The target was the bacterial arsenite efflux transporter metallochaperone ArsD.

Target sequence: MNKIVFEIFDPALCCSTGVCGPNSDEKLIKMRDLIDKLKSDFGERVEIKRQSISQEPKKFLENFSVQILIKNEGKAALPVCILDGKVITYGRYPEVKEIYDYISKKMKLQ

Starting binder sequence: SKYEEYERLTKEALEKIKKIVIEEHRKKGLSDEEVAKLFNKLLAEYIAEIFKDEPEAMIEFTDLIFETFEKVMKEVNQ

The two are predicted to dock like this:
């Protein structure tokens, strides 16, 4: 079975997770915890690719789906979250259920 | 202004990108998907450097990028 690829295109963040001190944004803390849970639950079966516009702007230019969303929504498109090449959420981070429901369906078809 | 400088550099880079993509298509007969991938790769190579000190400013030029891509697609499909 090939790896499941989860890509996260973040808005400008102070560091790689956006969790940079005692007053960190709760949404970013939840996203860090979700990523840790995915790594724990699936190990090498899931690849996480996380980039922010402030740190890896080239990655945004390389992704056509991200460019279309930015064209249509501007800054409000971010964050864009992509699972196996399909946009699952934009303008917000996904909930645990949204990711795990997709993975479950994909695992059943294989 | 800084915006005018970004606009000038972006237009210049997009003209270079357009020429490269069209020439590569003429040489190899690229599919629509291959044209789009090459265009996006060249965006990363030429455009990101323009905005290295202010990466979020790239968002302001998305319309110009898509206008150029549409011109490329029209030309390669004629």
């Amino acid at each position: 079975m090939n790896k499941i690829v989860f890509e996260i295109f973040d808005p400008a963040l102070c560091c790689s997770t956006g969790v940079c001190g005692p007053n960190s944004d709760e949404k970013l803390i939840k996203m860090r915890d979700l990523i840790d849970k995915l790594k724990s639950d699936f190990g090498e079966r899931v690849e996480i690719k996380r980039q922010s516009i402030s740190q890896e702007p080239k990655k945004f230019l390389e992704n056509f789906s991200v460019q279309i969303l930015i064209k249509n929504e501007g800054k409000a498109a971010l964050p864009v979250c992509i699972l196996d090449g399909k946009v699952i959420t934009y303008g917000r981070y996904p909930e645990v259920k949204e990711i795990y429901d997709y993975i479950s369906k994909k695992m059943k078809l294989q | 202004s800084k915006y005018e400088e970004y606009e000038r550099l972006t237009k210049e880079a997009l003209e270079k990108i357009k020429k490269i993509v069209i020439e590569e298509h003429r040489k190899k007969g690229l599919s629509d998907e291959e044209v789009a991938k090459l265009f996006n790769k060249l965006l990363a190579e030429y455009i990101a450097e323009i905005f290295k000190d202010e990466p979020e400013a790239m968002i302001e030029f998305t319309d110009l990028i898509f206008e150029t891509f549409e011109k490329v697609m029209k030309e390669v499909n004629q």

All structures and binding outcomes described here were computed predictions, and none was measured experimentally.

The first mutant carried A48M in binder helix 2, where alanine rested against target K58. The change was worth a look because it was predicted to impair binding relative to the starting design. No reliable bound pose emerged, possibly because methionine was too long for a spot where the helix ran close to the target.

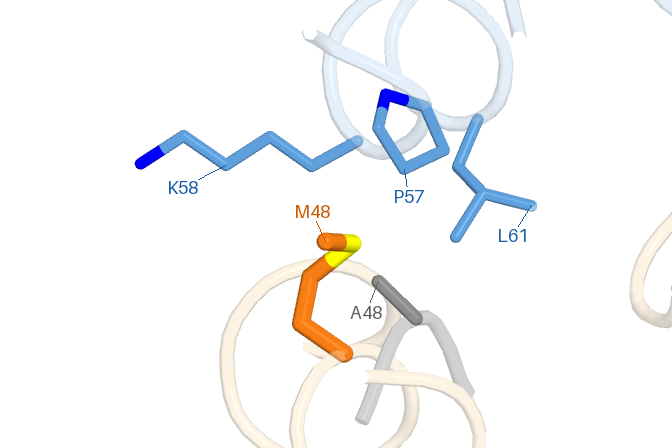
A48M near target P57, K58 and L61, with the old side chain in gray, the new one in orange and target residues in blue. Dashes in these pictures mark polar contacts in a single prediction; a bond that most other predictions lack is treated as absent in the text.

N40F and M58W together replaced an asparagine lying against target E62 and a helix 3 methionine nestled among target I53, P57 and L61. They yielded a binder predicted to grip far less firmly than the starting design. The complex could not be modelled with confidence. Tryptophan may have overfilled a site suited to flexible methionine, although the pair did not separate the two effects.

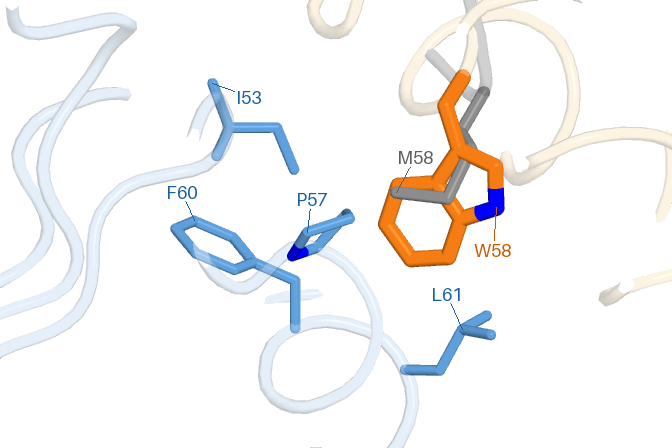
M58W with target I53, P57, F60 and L61.

A44G removed a helix 2 methyl group that contacted target K58 and E62. With this change, binding was expected to improve, and the mutant became the working design. Glycine only grazed target K58, L61 and E62. Although it usually costs helix stability, here it may have relieved crowding between the proteins.

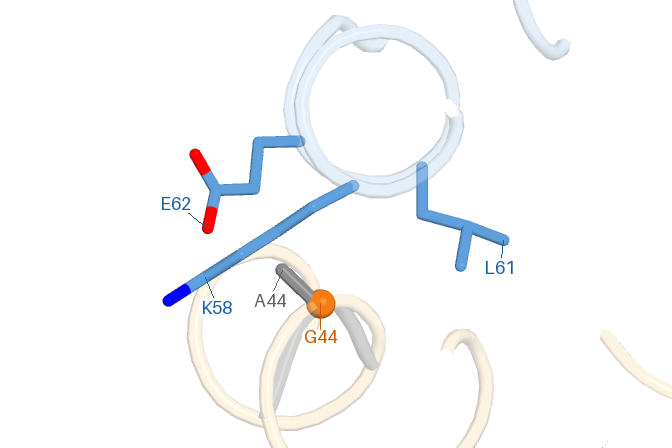
A44G opposite target K58, L61 and E62.

N40F was next combined with L43A, altering the asparagine beside target E62 and a helix 2 leucine that now only brushed target L61. The pair was notable for sharply impairing predicted binding. No dependable pose was obtained, so contacts could not show which change was responsible.

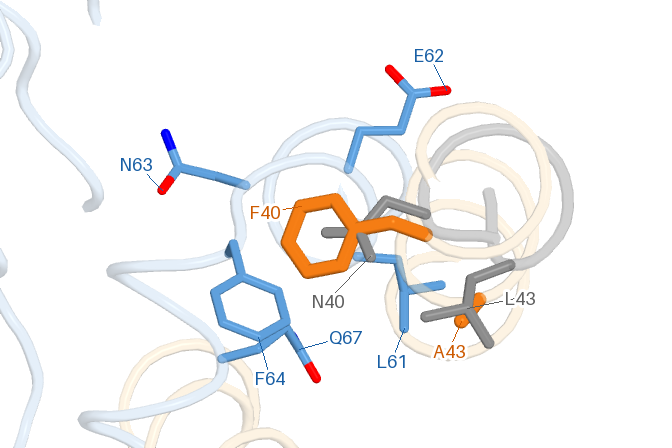
N40F and L43A, laid onto the earlier design's pose, with target L61, E62, F64 and Q67.

L43A alone shortened that same leucine at the edge of target L61. It yielded a binder predicted to grip about as firmly as the working design, and was not kept. Alanine still made glancing contact with target L61, suggesting that the larger side chain had contributed little.

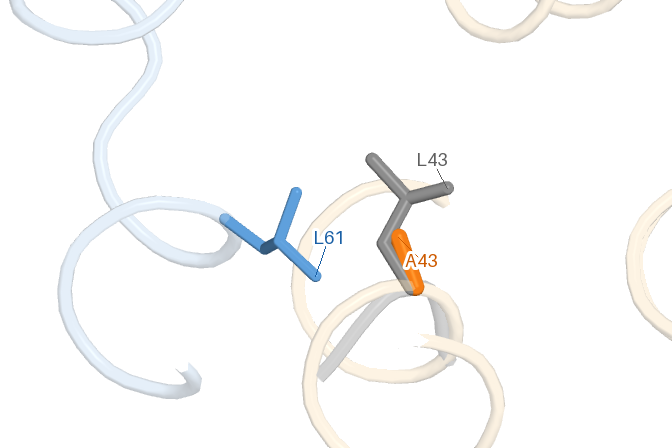
L43A beside target L61.

N40F alone put an aromatic ring in place of the polar amide against target E62. The prediction was that binding would be severely compromised. The binder had no well-defined placement, so the structural cause was unclear, but this change was enough to account for the losses in both earlier pairs containing it.

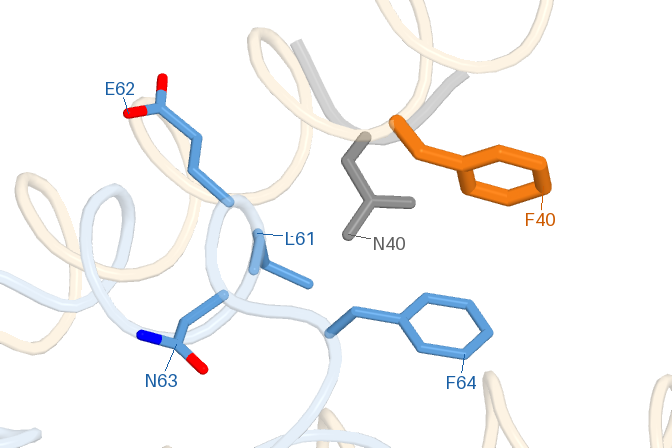
N40F, superimposed on the earlier design's pose, with target L61, E62, N63 and F64.

A36R and L43A changed a helix 2 alanine with no stable target contact and the leucine skimming target L61. The pair merited attention because it greatly improved predicted binding, and both changes joined A44G in the working design. Binder R36 lay against target F64, and binder A43 settled onto target L61. Elsewhere, binder N40 hydrogen-bonded to target Q67, binder A48 and I65 reached target P57 and L61 respectively, and binder F66 lost contact with target Q67. Since L43A alone had been neutral, arginine probably drove the gain, perhaps with help from the smaller residue at 43. Its long chain and flat, charged tip are well suited to an aromatic ring.

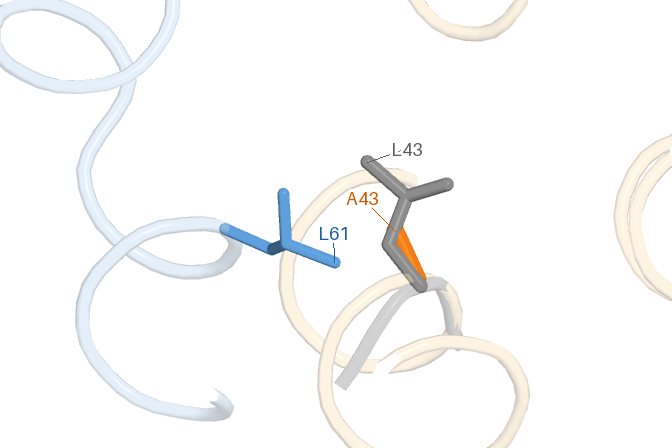
L43A, from the A36R and L43A mutant, with target L61.

A48Y and F66Y altered the alanine against target P57 and K58 and a helix 3 phenylalanine seated among target F64, I68 and K71. The resulting binder was predicted to hold far less firmly than the working design, and its pose was uncertain. Crowding at position 48 would agree with A48M, though burying a new hydroxyl at 66 could also have been costly.

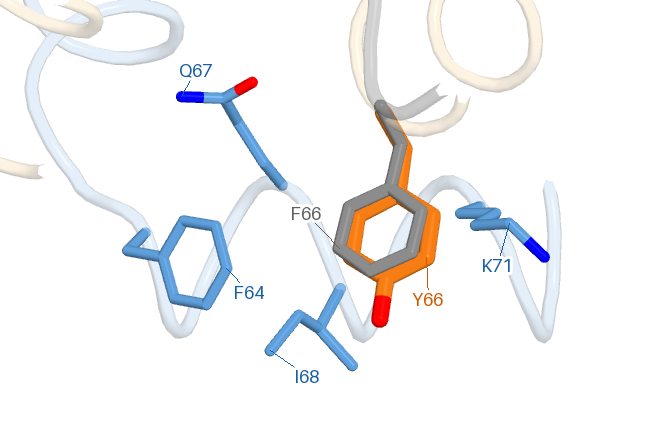
F66Y among target F64, Q67, I68 and K71.

E45D and I65F replaced a helix 2 glutamate that scarcely reached target K58 and a helix 3 isoleucine contacting target L61. Binding was expected to be essentially untouched, and neither change was kept. Binder D45 formed a salt bridge with target K58 but approached the like-charged target E62, while binder F65 met target Q67. Binder K41 also came near target K58, and binder N40 shifted its hydrogen bond to the backbone of target L61. The new attractions and repulsions may have cancelled.

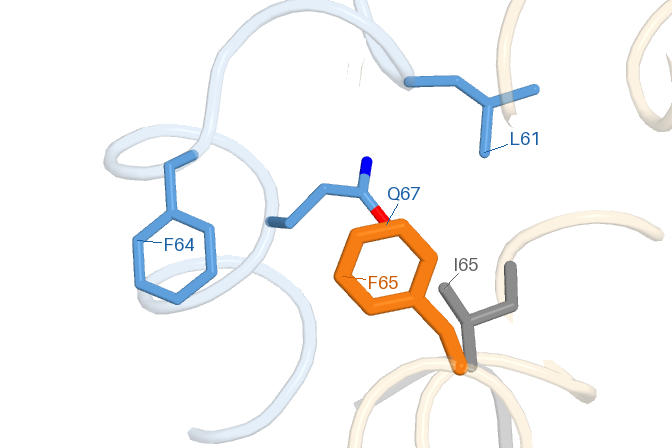
I65F with target L61, F64 and Q67.

E56F and I65S, both in helix 3, replaced the glutamate against target A12 and K75 and the isoleucine on target L61. The pair was of interest because it weakened predicted binding. Binder F56 spread across target P11, A12, I53, K75 and L78, whereas binder S65 made no lasting contact and the hydrogen bond to target Q67 disappeared. The ring's wider reach apparently did not offset losing an acid near lysine, a hydrophobic contact, or both.

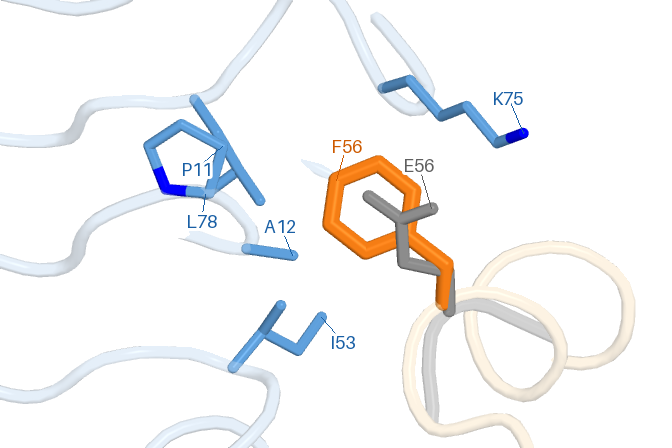
E56F with target P11, A12, I53, K75 and L78.

E56R reversed the charge of that glutamate beside target A12 and K75. It yielded a binder with a much weaker predicted grip than the working design. No credible complex was found, but repulsion between arginine and target K75 was a plausible cause.

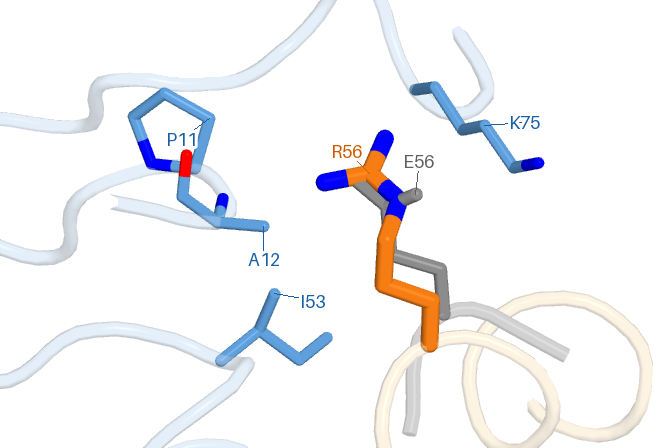
E56R near target P11, A12, I53 and K75.

A48L and M58F enlarged the alanine facing target P57 and K58 and the methionine facing target I53, P57 and L61. With both in place, binding was expected to be badly compromised, and the binder could not be positioned reliably. Neither change was isolated, but the result matched earlier signs of limited room around target P57.

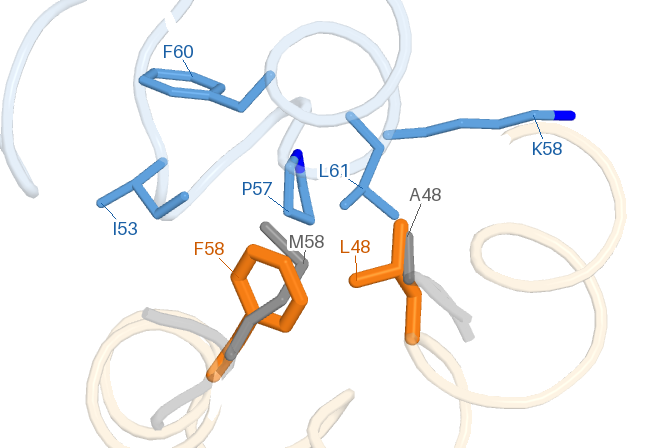
A48L and M58F with target I53, P57, K58, F60 and L61.

I59L reshaped a helix 3 side chain that fitted among target I53, I70, G74 and K75. The change was instructive because it impaired predicted binding. Leucine kept the other contacts but missed target G74, while binder N40 lost its hydrogen bond and binder I65 left target L61. As the two residues are isomers, the position of the branch probably mattered to the fit.

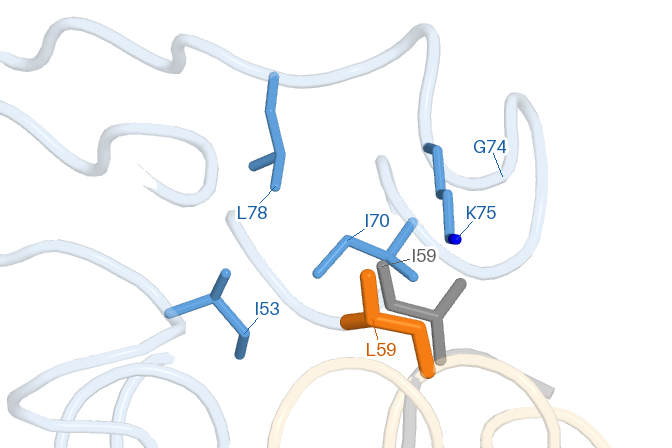
I59L among target I53, I70, G74, K75 and L78.

N40F and D63W replaced the asparagine that touched target E62 and hydrogen-bonded to target Q67, and a helix 3 aspartate by then in marginal contact with target K71. They yielded a binder predicted to grip more firmly, which became the working design. Binder F40 lay against target E62, F64 and Q67, while binder W63 had no consistent partner. Binder F66 regained target Q67, and binder I65 lost target L61. Given its earlier results, phenylalanine at 40 may have needed the surroundings created by A36R and L43A, although a contribution from D63W could not be excluded.

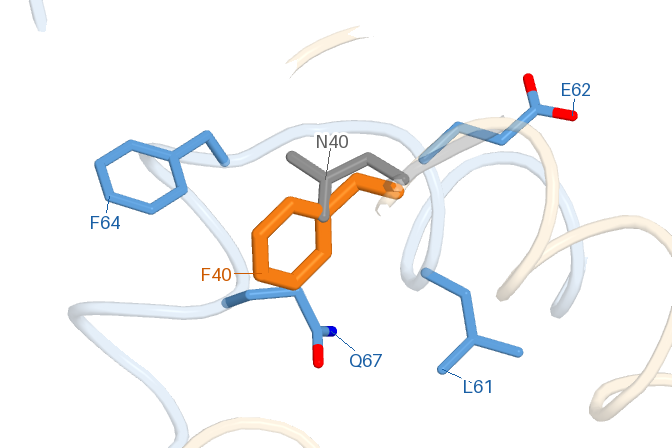
N40F with target L61, E62, F64 and Q67.

I47A truncated a helix 2 isoleucine resting on target L61. The prediction was that binding would suffer greatly. Alanine hardly reached that leucine, binder A48 lost target P57 and K58, and binder F40 lost target E62, although binder E56 gained a hydrogen bond to the backbone of target A12. Isoleucine thus appeared to anchor helix 2 through hydrophobic packing.

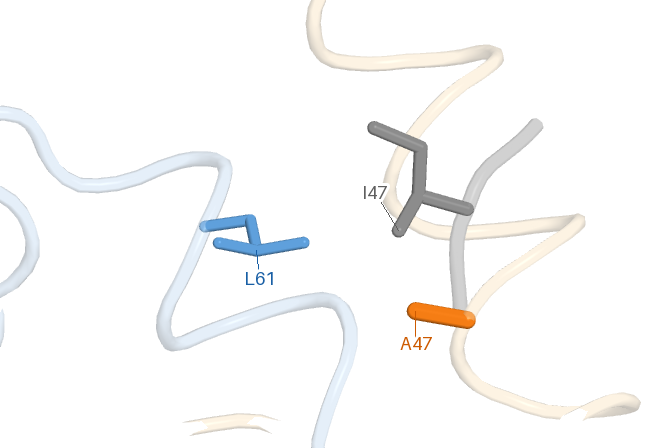
I47A opposite target L61.

E45Y and E56H replaced two glutamates, the first grazing target K58 and the second now lying against target I53. The pair deserved note for a large drop in predicted binding. No trustworthy pose was available to explain it, though removing two acids from a binder facing several lysines may have weakened electrostatic attraction.

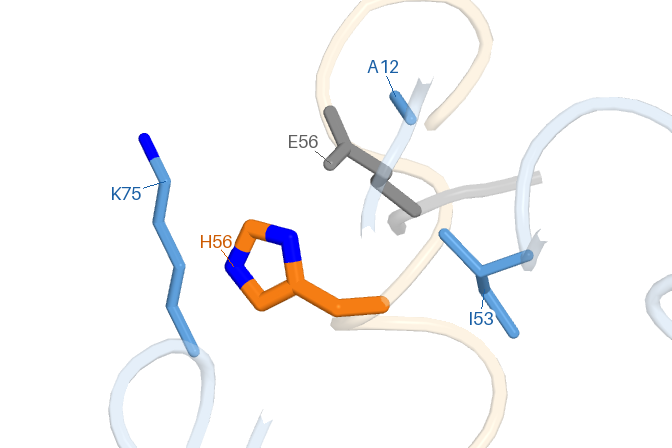
E56H with target A12, I53 and K75.

The best design of the series carried A36R, N40F, L43A, A44G and D63W. It had a confidently modelled interface and was predicted to bind far better than the starting design.

Final binder sequence: SKYEEYERLTKEALEKIKKIVIEEHRKKGLSDEEVRKLFFKLAGEYIAEIFKDEPEAMIEFTWLIFETFEKVMKEVNQ

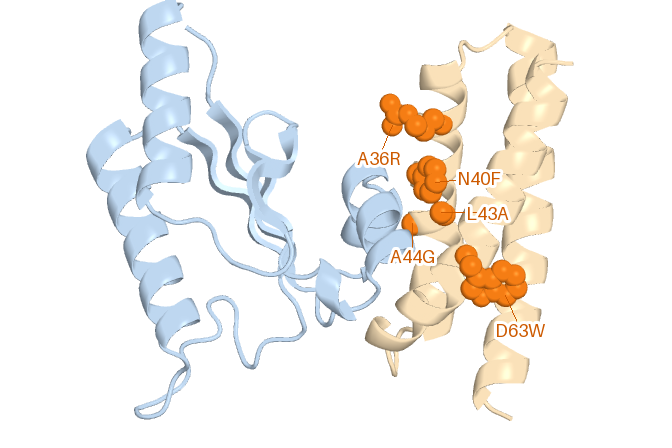
The final complex, with the target in pale blue, the binder in pale orange and side chains that differ from the start as orange spheres.

Overall, the predictions favored a binder that covered the target's hydrophobic surface around I53, P57, L61 and F64 with closely fitted side chains from two helices. On binder helix 2, they favored isoleucine at 47 against target L61, arginine at 36 against target F64, glycine at 44 and alanine at 48, with alanine sufficient at 43. Phenylalanine at 40 was favored only in the company of binder R36, A43 and W63.

On binder helix 3, the preferred residues were isoleucine at 59, methionine at 58 and glutamate at 56, although position 58 was varied only in pairs. Binder P55, T62, F66 and F69 completed the interface but were not tested individually. The predictions argued against bulk at binder position 48, aromatic rings at 58, truncation at 47, altered branching at 59 and positive charge at 56.